The site on this MltR family transcriptional regulator from Bradyrhizobium mixes oily side chains with polar and charged ones, spread across helices and loops. A binder had to cover greasy surface without stranding polar groups away from water. The structures and binding outcomes here were all computed, and none was measured.

Target sequence: MIWSILSPEDGDEREELDRALHDIDASPDRAAAIVAAAFIERHLELALKARLVQDDTYLKDMFRSSGPLGSFSSKIRMAYLLGICSKETTRDLETIKNIRNAFAHDVLIAGFDNQRINDLTENLENATVNLVIRIVGHDDVPPQMAFPKEASTSRERFIRASQILMFQFVTNKKRHRKPRESLF

The starting design was a 63-residue minibinder with two helices: MKKETKKAAYQVIDVPMQIAIGLARFKRSGTTDPEEIKDFLDWLQEALEEFEEKTEKFLKLIS

Predicted starting complex, target first:
Amino acid sequence: MIWSILSPEDGDEREELDRALHDIDASPDRAAAIVAAAFIERHLELALKARLVQDDTYLKDMFRSSGPLGSFSSKIRMAYLLGICSKETTRDLETIKNIRNAFAHDVLIAGFDNQRINDLTENLENATVNLVIRIVGHDDVPPQMAFPKEASTSRERFIRASQILMFQFVTNKKRHRKPRESLF
Amino acid sequence: MKKETKKAAYQVIDVPMQIAIGLARFKRSGTTDPEEIKDFLDWLQEALEEFEEKTEKFLKLIS
């Protein structure tokens, strides 16, 4: 359904990002938290795999849900150790994980107005980005992210930080470093 | 629309967003270390050069 990261027709990861960015912005609070976290975890996994030897069997064993790198937390830690994510990014990823877990474990949390969720979103460092730069007047220019005002609600902080992280994972994916050659 | 042209358009519009993200990170750091300030300014200069390069490529494709 919305699990496809790649466009079915074009195979263009960038256009799939645009669809995902729009979908979480249009989603109710709980769905937005769960879907955004799933998208981010999937792309975190892809970024990790890109740094490893491309052995399908070993990768499958390492990343399956019961494997050493199967959890969101273990992927975050490894991404930091490999230099994929800064410490600042790691803090935001952990916060997003905690927000997703809160929504998943407590059916009584109605939305981002919940005090615990609000307090978590106040820790999102990427929510501080403000930008409106647009290229206008040309049909070939695709939709553009815009953050014209400071994020003032819990939902706004979460959506903005999530969209920025999604953007960073997709647009920096081509900066993959090849796996190191064997020492022996 | 040509796939190559749309890809070039994304490369143009994505650079300002990267700059905005980097600027916000620099501001949050609160750094007064001259070496860190120089590193950010060098990075910003490189980003602006990339923006110019990507813009030129895009404009050639739509000309």
């Amino acid at each position: 359904m919305i699990w496809s990261i790649l466009s079915p027709e074009d195979g263009d990861e960038r256009e799939e990002l645009d669809r995902a960015l729009h979908d979480i912005d249009a989603s109710p609070d709980r769905a937005a938290a769960i879907v955004a976290a799933a998208f981010i975890e999937r792309h975190l996994e892809l970024a990790l795999k890109a740094r490893l030897v491309q052995d399908d069997t070993y990768l499958k064993d390492m990343f399956r849900s019961s494997g050493p790198l199967g959890s969101f937390s273990s992927k975050i830690r490894m991404a930091y150790l490999l230099g994929i994510c800064s410490k600042e990014t790691t803090r935001d990823l952990e916060t997003i994980k905690n927000i997703r877990n809160a929504f998943a474990h407590d059916v009584l949390i109605a939305g981002f107005d919940n005090q615990r969720i609000n307090d978590l979103t106040e820790n999102l460092e990427n929510a501080t980005v403000n930008l409106v730069i647009r290229i206008v007047g040309h049909d070939d220019v695709p939709p553009q992210m815009a953050f014209p005002k400071e994020a003032s609600t819990s939902r706004e902080r979460f959506i903005r930080a999530s969209q920025i992280l999604m953007f960073q994972f997709v647009t920096n994916k081509k900066r993959h470093r090849k796996p190191r050659e064997s020492l022996f | 629309m040509k796939k190559e042209t749309k890809k070039a358009a994304y490369q143009v519009i994505d650079v300002p967003m990267q700059i905005a993200i980097g600027l916000a990170r620099f501001k949050r750091s609160g750094t007064t270390d001259p070496e860190e300030i120089k590193d950010f300014l060098d990075w910003l200069q490189e980003a602006l050069e990339e923006f110019e390069e990507k813009t030129e490529k895009f404009l050639k494709l739509i000309s």

The first design carried I21D. In the binder's first helix, I21 had rested against the target's V129, I164, F167 and Q168. The predicted verdict for binding was severe impairment. No reliable pose emerged, probably because burying a carboxylate among largely nonpolar neighbors is costly.

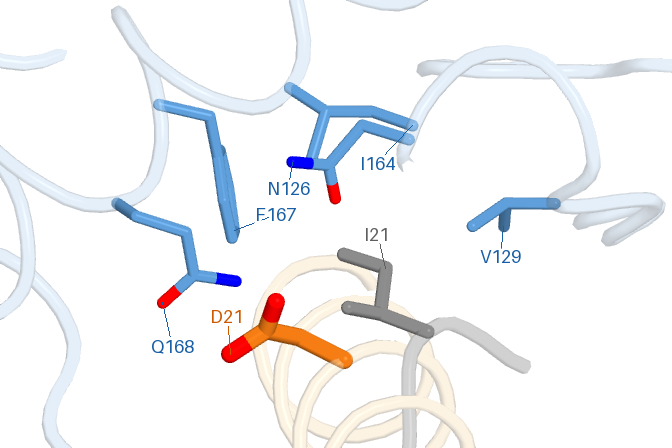
I21D near the target's V129, I164 and F167, with the old side chain gray, the new one orange and target residues blue. Each close-up shows one of several predicted models, with close polar atoms joined by dashes; the text counts only contacts that most of the models share.

Next came M17R+R28Q. M17 had touched the target's L131, M145, F147 and F167, while R28 made a salt bridge to target E88 and hydrogen bonds to T128 and the E125 backbone. Carrying both, the binder was predicted to be much weaker than the running best, still the starting design. It could not be placed confidently. Charge in an oily patch or the loss of an ion pair could each have been responsible.

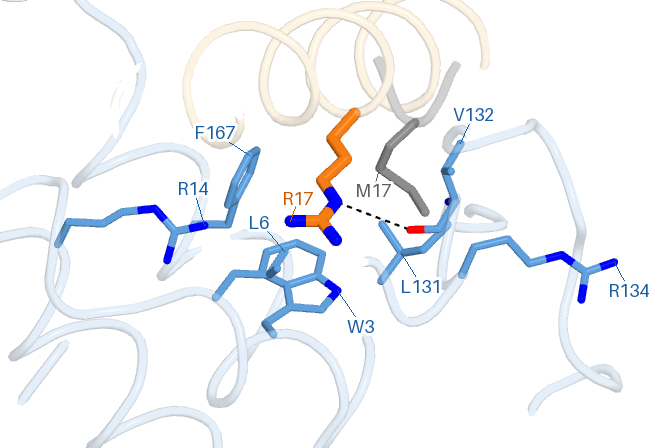
M17R, with target residues including L131 and F167.

D14Y+Q18R replaced two polar residues that both touched target F167. Binder D14 had also paired with the target's R14, and Q18 had hydrogen-bonded to its Q168 and T171. The computed outcome was a large loss of binding. With no dependable pose to inspect, one could only suspect that bulkier side chains disrupted these polar pairings.

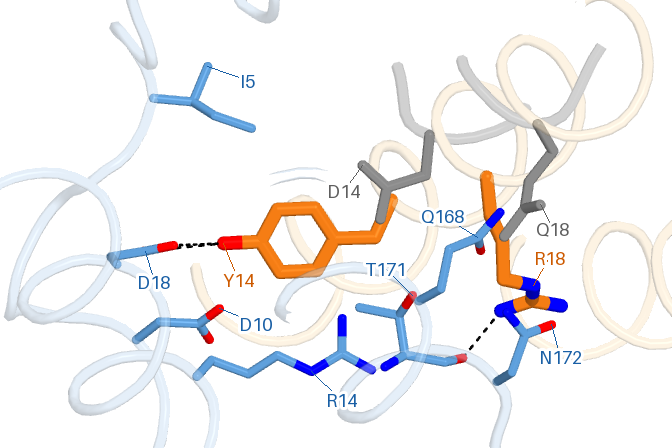
D14Y+Q18R, with the target's R14, Q168 and T171.

A9G+F58M altered a residue in each helix. A9 had met the target's P142, and F58 its V141. The pair brought a steep decline in predicted binding. The model settled on no convincing arrangement. Glycine may have loosened the first helix, or methionine may have covered the target loop less well than a ring.

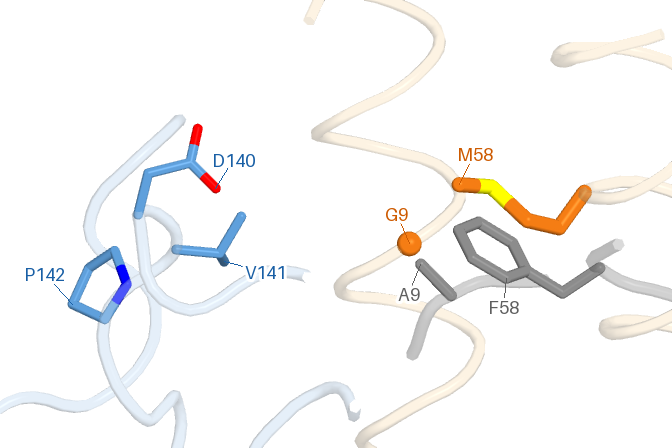
A9G+F58M beside the target's D140, V141 and P142.

I21W returned to the isoleucine that lay against target V129, I164, F167 and Q168. Upon this mutation, the complex was predicted to form less readily. Tryptophan kept those neighbors and added target M145, but the binder shifted. Taken with the harsher aspartate result, this suggested a spot suited to a nonpolar side chain of moderate size.

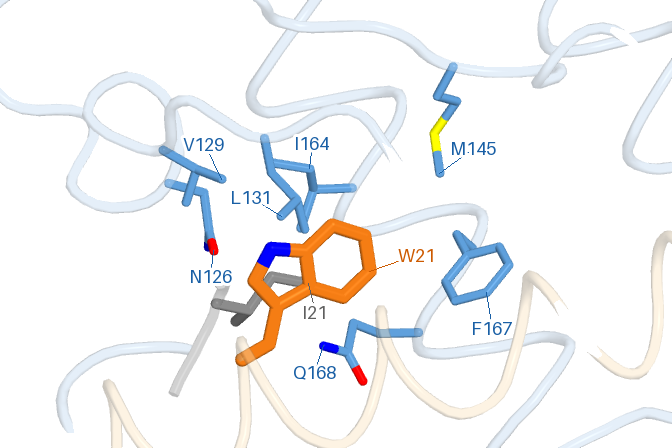
I21W among the target's V129, M145, I164, F167 and Q168.

Q18N shortened the amide that had touched target F167 and bonded to Q168 and T171. Once it was introduced, the modelled interaction strengthened, and this design became the running best. N18 touched the target's I5 and F167 and hydrogen-bonded to T171 and N172. The shorter amide may have fitted this polar edge better. The binder also shifted, bringing its M1 onto target H138 and V141, but the same happened with I21W, so that alone did not explain the gain.

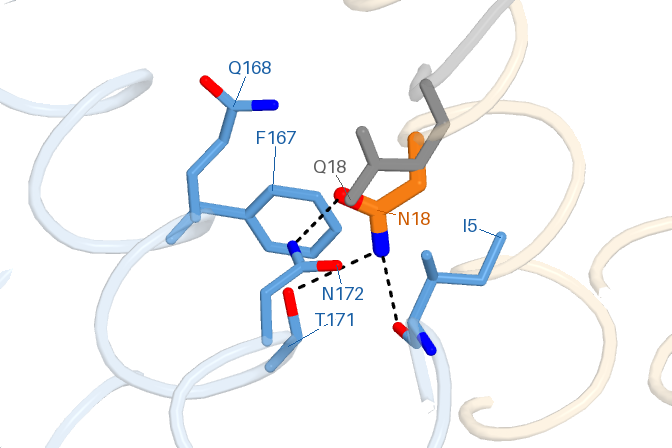
Q18N, with the target's I5, F167, T171 and N172.

P16A+K27E followed. P16 had leaned on target I133, while K27 had no consistent partner. The predicted verdict was improvement, and both mutations were carried forward. A16 only grazed I133 and E27 stayed free, but in the shifted pose N18 bonded to target Q168 and binder E50 paired with target R175. Proline lacks the backbone hydrogen that a helix uses for bonding, so removing it plausibly helped, although neither mutation was tested alone.

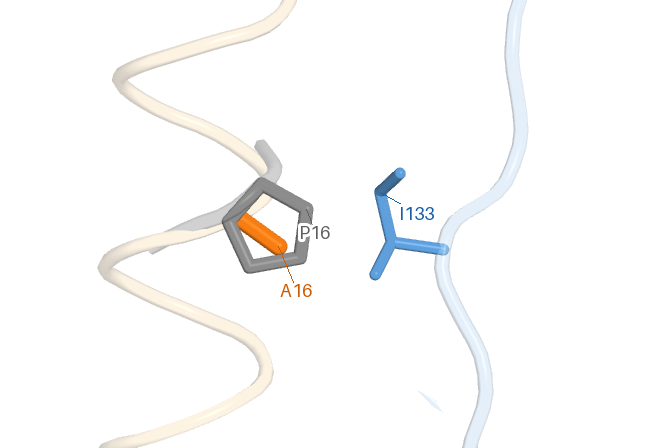
P16A beside the target's I133.

M1R+Y10N changed two residues facing one target loop. M1 had touched that loop's H138, D140 and V141, while Y10 lay along V141, P142 and Q144 and bonded to the P142 backbone. With these mutations, the binder was expected to be weaker than the running best. R1 found no lasting partner, and N10 merely brushed V141 and P142. Reduced nonpolar cover of the loop was a likely cause.

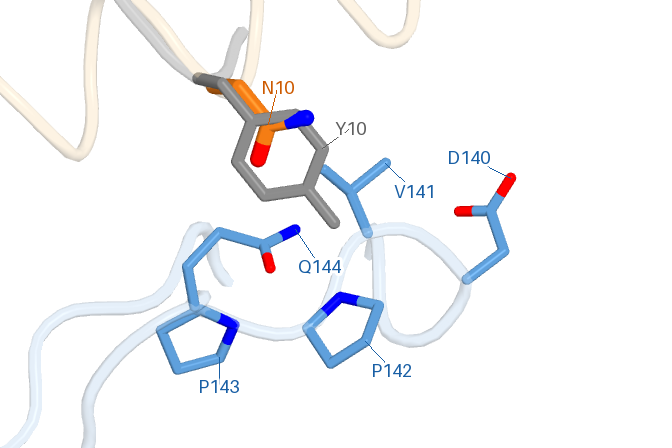
Y10N along the target's V141, P142 and Q144.

In R25S+K54R, the original R25 had formed a salt bridge to target E88 and hydrogen bonds to N126 and Q168, while K54 had no regular contact. The computed outcome was no real change in binding, so the running best stood. S25 hydrogen-bonded to E88, and R54 skimmed the target's L6 and S7. Serine may have partly replaced the arginine, but the contacts did not fully explain this tolerance.

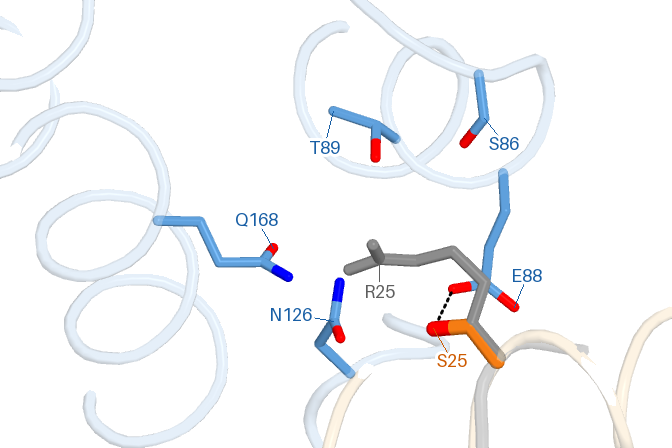
R25S, with the target's E88, N126 and Q168.

K3R+K7R swapped two first-helix lysines, neither in sustained contact with the target. It brought no appreciable shift in predicted binding and was not kept. The arginines also went without partners and preserved the charge, which probably explained the result.

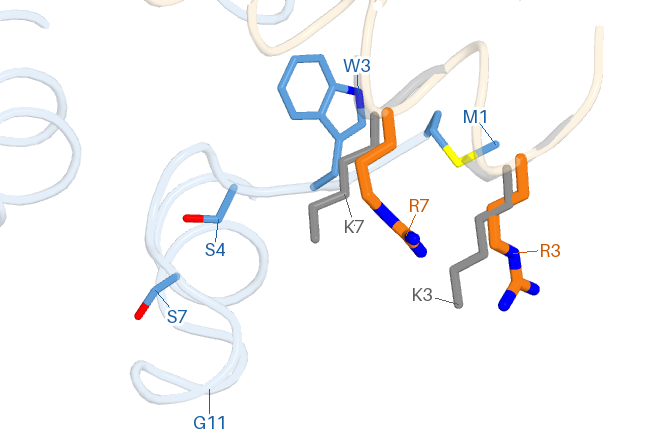
K3R+K7R, with the target's W3, S4 and S7.

N18Q+W43E restored one residue and changed another in the second helix. N18 had touched target F167 and bonded to Q168, T171 and N172, while W43 lightly met N172 and R175. The complex was predicted to form about as readily, leaving the running best in place. Q18 kept F167 but bonded only to T171, and E43 made a salt bridge to target K174. That new pair might have offset the return to glutamine.

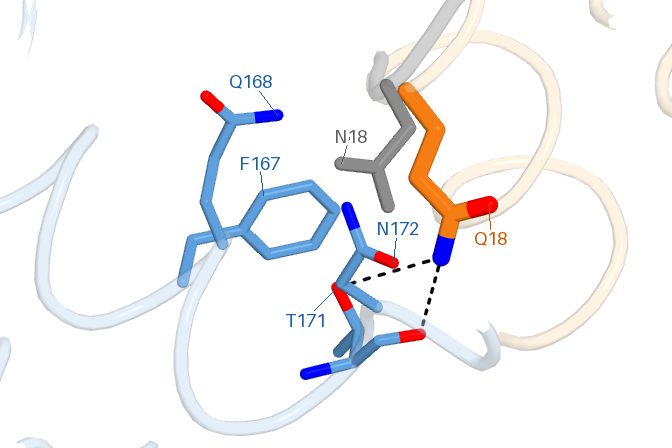
N18Q, with the target's F167, Q168, T171 and N172.

E4L+K6Y replaced charges early in the first helix. E4 had no stable target contact, and K6 just reached the target's D140 and V141. Once both were introduced, the modelled interaction weakened sharply. No trustworthy pose remained, and such slight original contacts did not explain so large an effect.

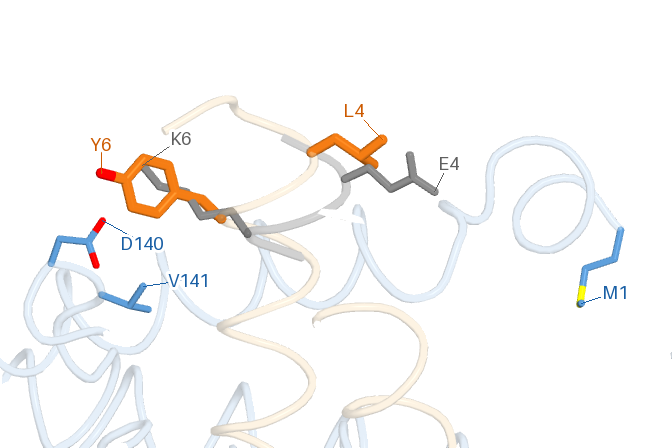
E4L+K6Y, with the target's D140 and V141.

G22D+W43L changed a first-helix glycine that had no steady partner and the tryptophan that grazed target N172 and R175. The predicted verdict was improvement, making this the running best. D22 hydrogen-bonded to target Q168, I21 gained contact with that same residue, and L43 nestled against target K174. Added polar bonding, a firmer helix without glycine, or leucine's fit could each have contributed. The E50 salt bridge to target R175 disappeared, so it seemed dispensable.

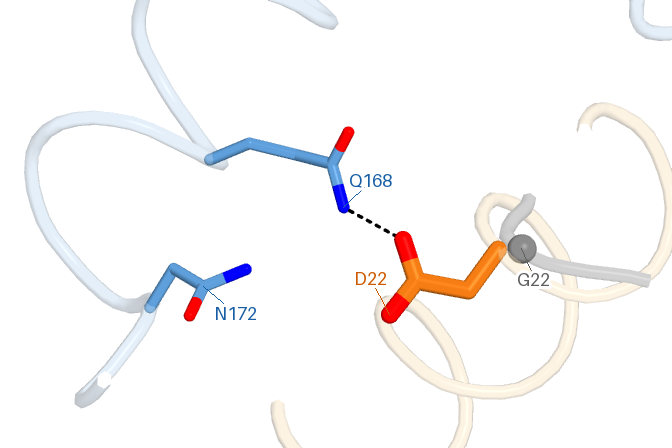
G22D, with the target's Q168 and N172.

In M17L+E46N, the methionine had been touching the target's L131, I133, M145 and F167, while second-helix E46 had no persistent contact. Carrying the pair, the binder was predicted to be far weaker than the running best. L17 lost L131 and gained target Q144, N46 brushed target K174, and binder M1 left its loop as the pose moved. Since arginine had also fared badly at 17, methionine's flexible, unbranched, nonpolar chain may have mattered, though both replacements came with a second mutation.

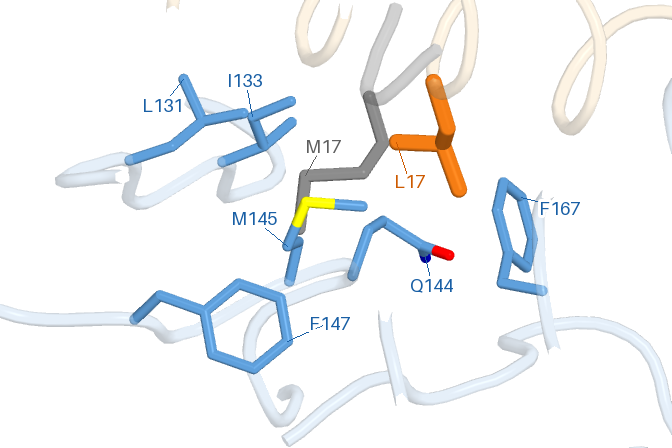
M17L among the target's L131, I133, M145 and F167.

N18H+D22G changed two residues that hydrogen-bonded to target Q168, with N18 also touching F167 and bonding to T171. The computed outcome was a loss of binding. H18 still touched F167 and Q168 and bonded to T171, but neither new residue bonded to Q168, and I21 lost contact with it. Looser engagement of that glutamine was a plausible cause, though it could not be assigned to either mutation.

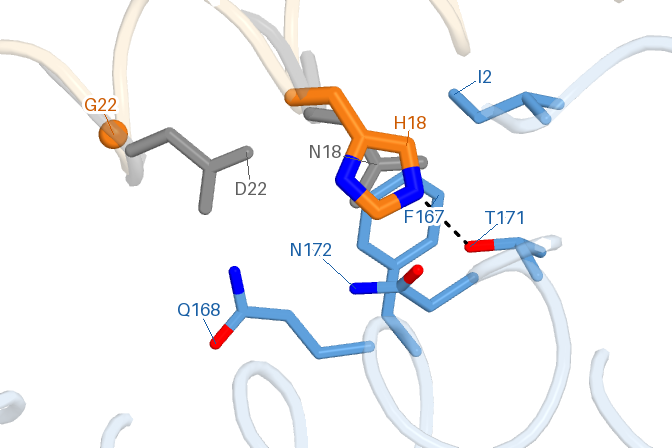
N18H+D22G, with the target's F167, Q168 and T171.

The best design overall carried P16A+Q18N+G22D+K27E+W43L. It had a confidently modelled interface and was predicted to bind far better than the start.

Final sequence: MKKETKKAAYQVIDVAMNIAIDLARFERSGTTDPEEIKDFLDLLQEALEEFEEKTEKFLKLIS

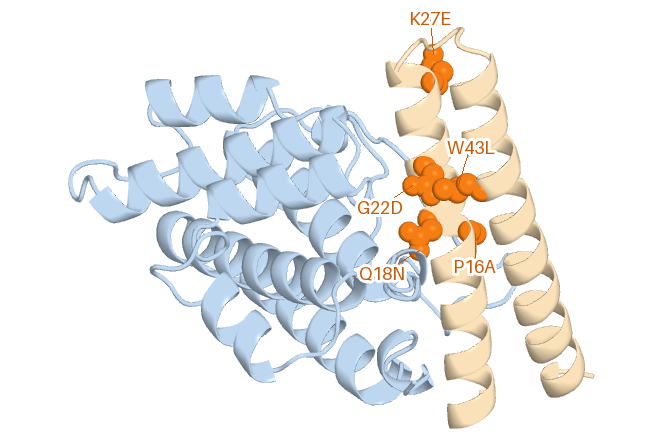
The final complex, with the target pale blue, the binder pale orange and side chains that differ from the start as orange spheres.

The predictions favored a nonpolar center on the binder's first helix, with methionine at 17 and isoleucine at 21 covering the target's L131, I133, M145, I164 and F167. Beside it, they favored asparagine at 18 and aspartate at 22, bonding to target Q168 and T171. The best design also kept D14 against target R14, R28 against target E88, and M1, A9, Y10 and F58 along the target loop from I135 to Q144. Alanine at 16 and leucine at 43 accompanied predicted gains, while position 25 appeared to tolerate serine.

The clearest things to avoid were a negative charge or a bulky ring at 21. The predictions also disfavored replacing M17, enlarging 14 and 18 together, stripping cover from the target loop, and making 4 and 6 hydrophobic. Only positions 18 and 21 were ever changed alone, so the remaining preferences rested on paired mutations and were less certain.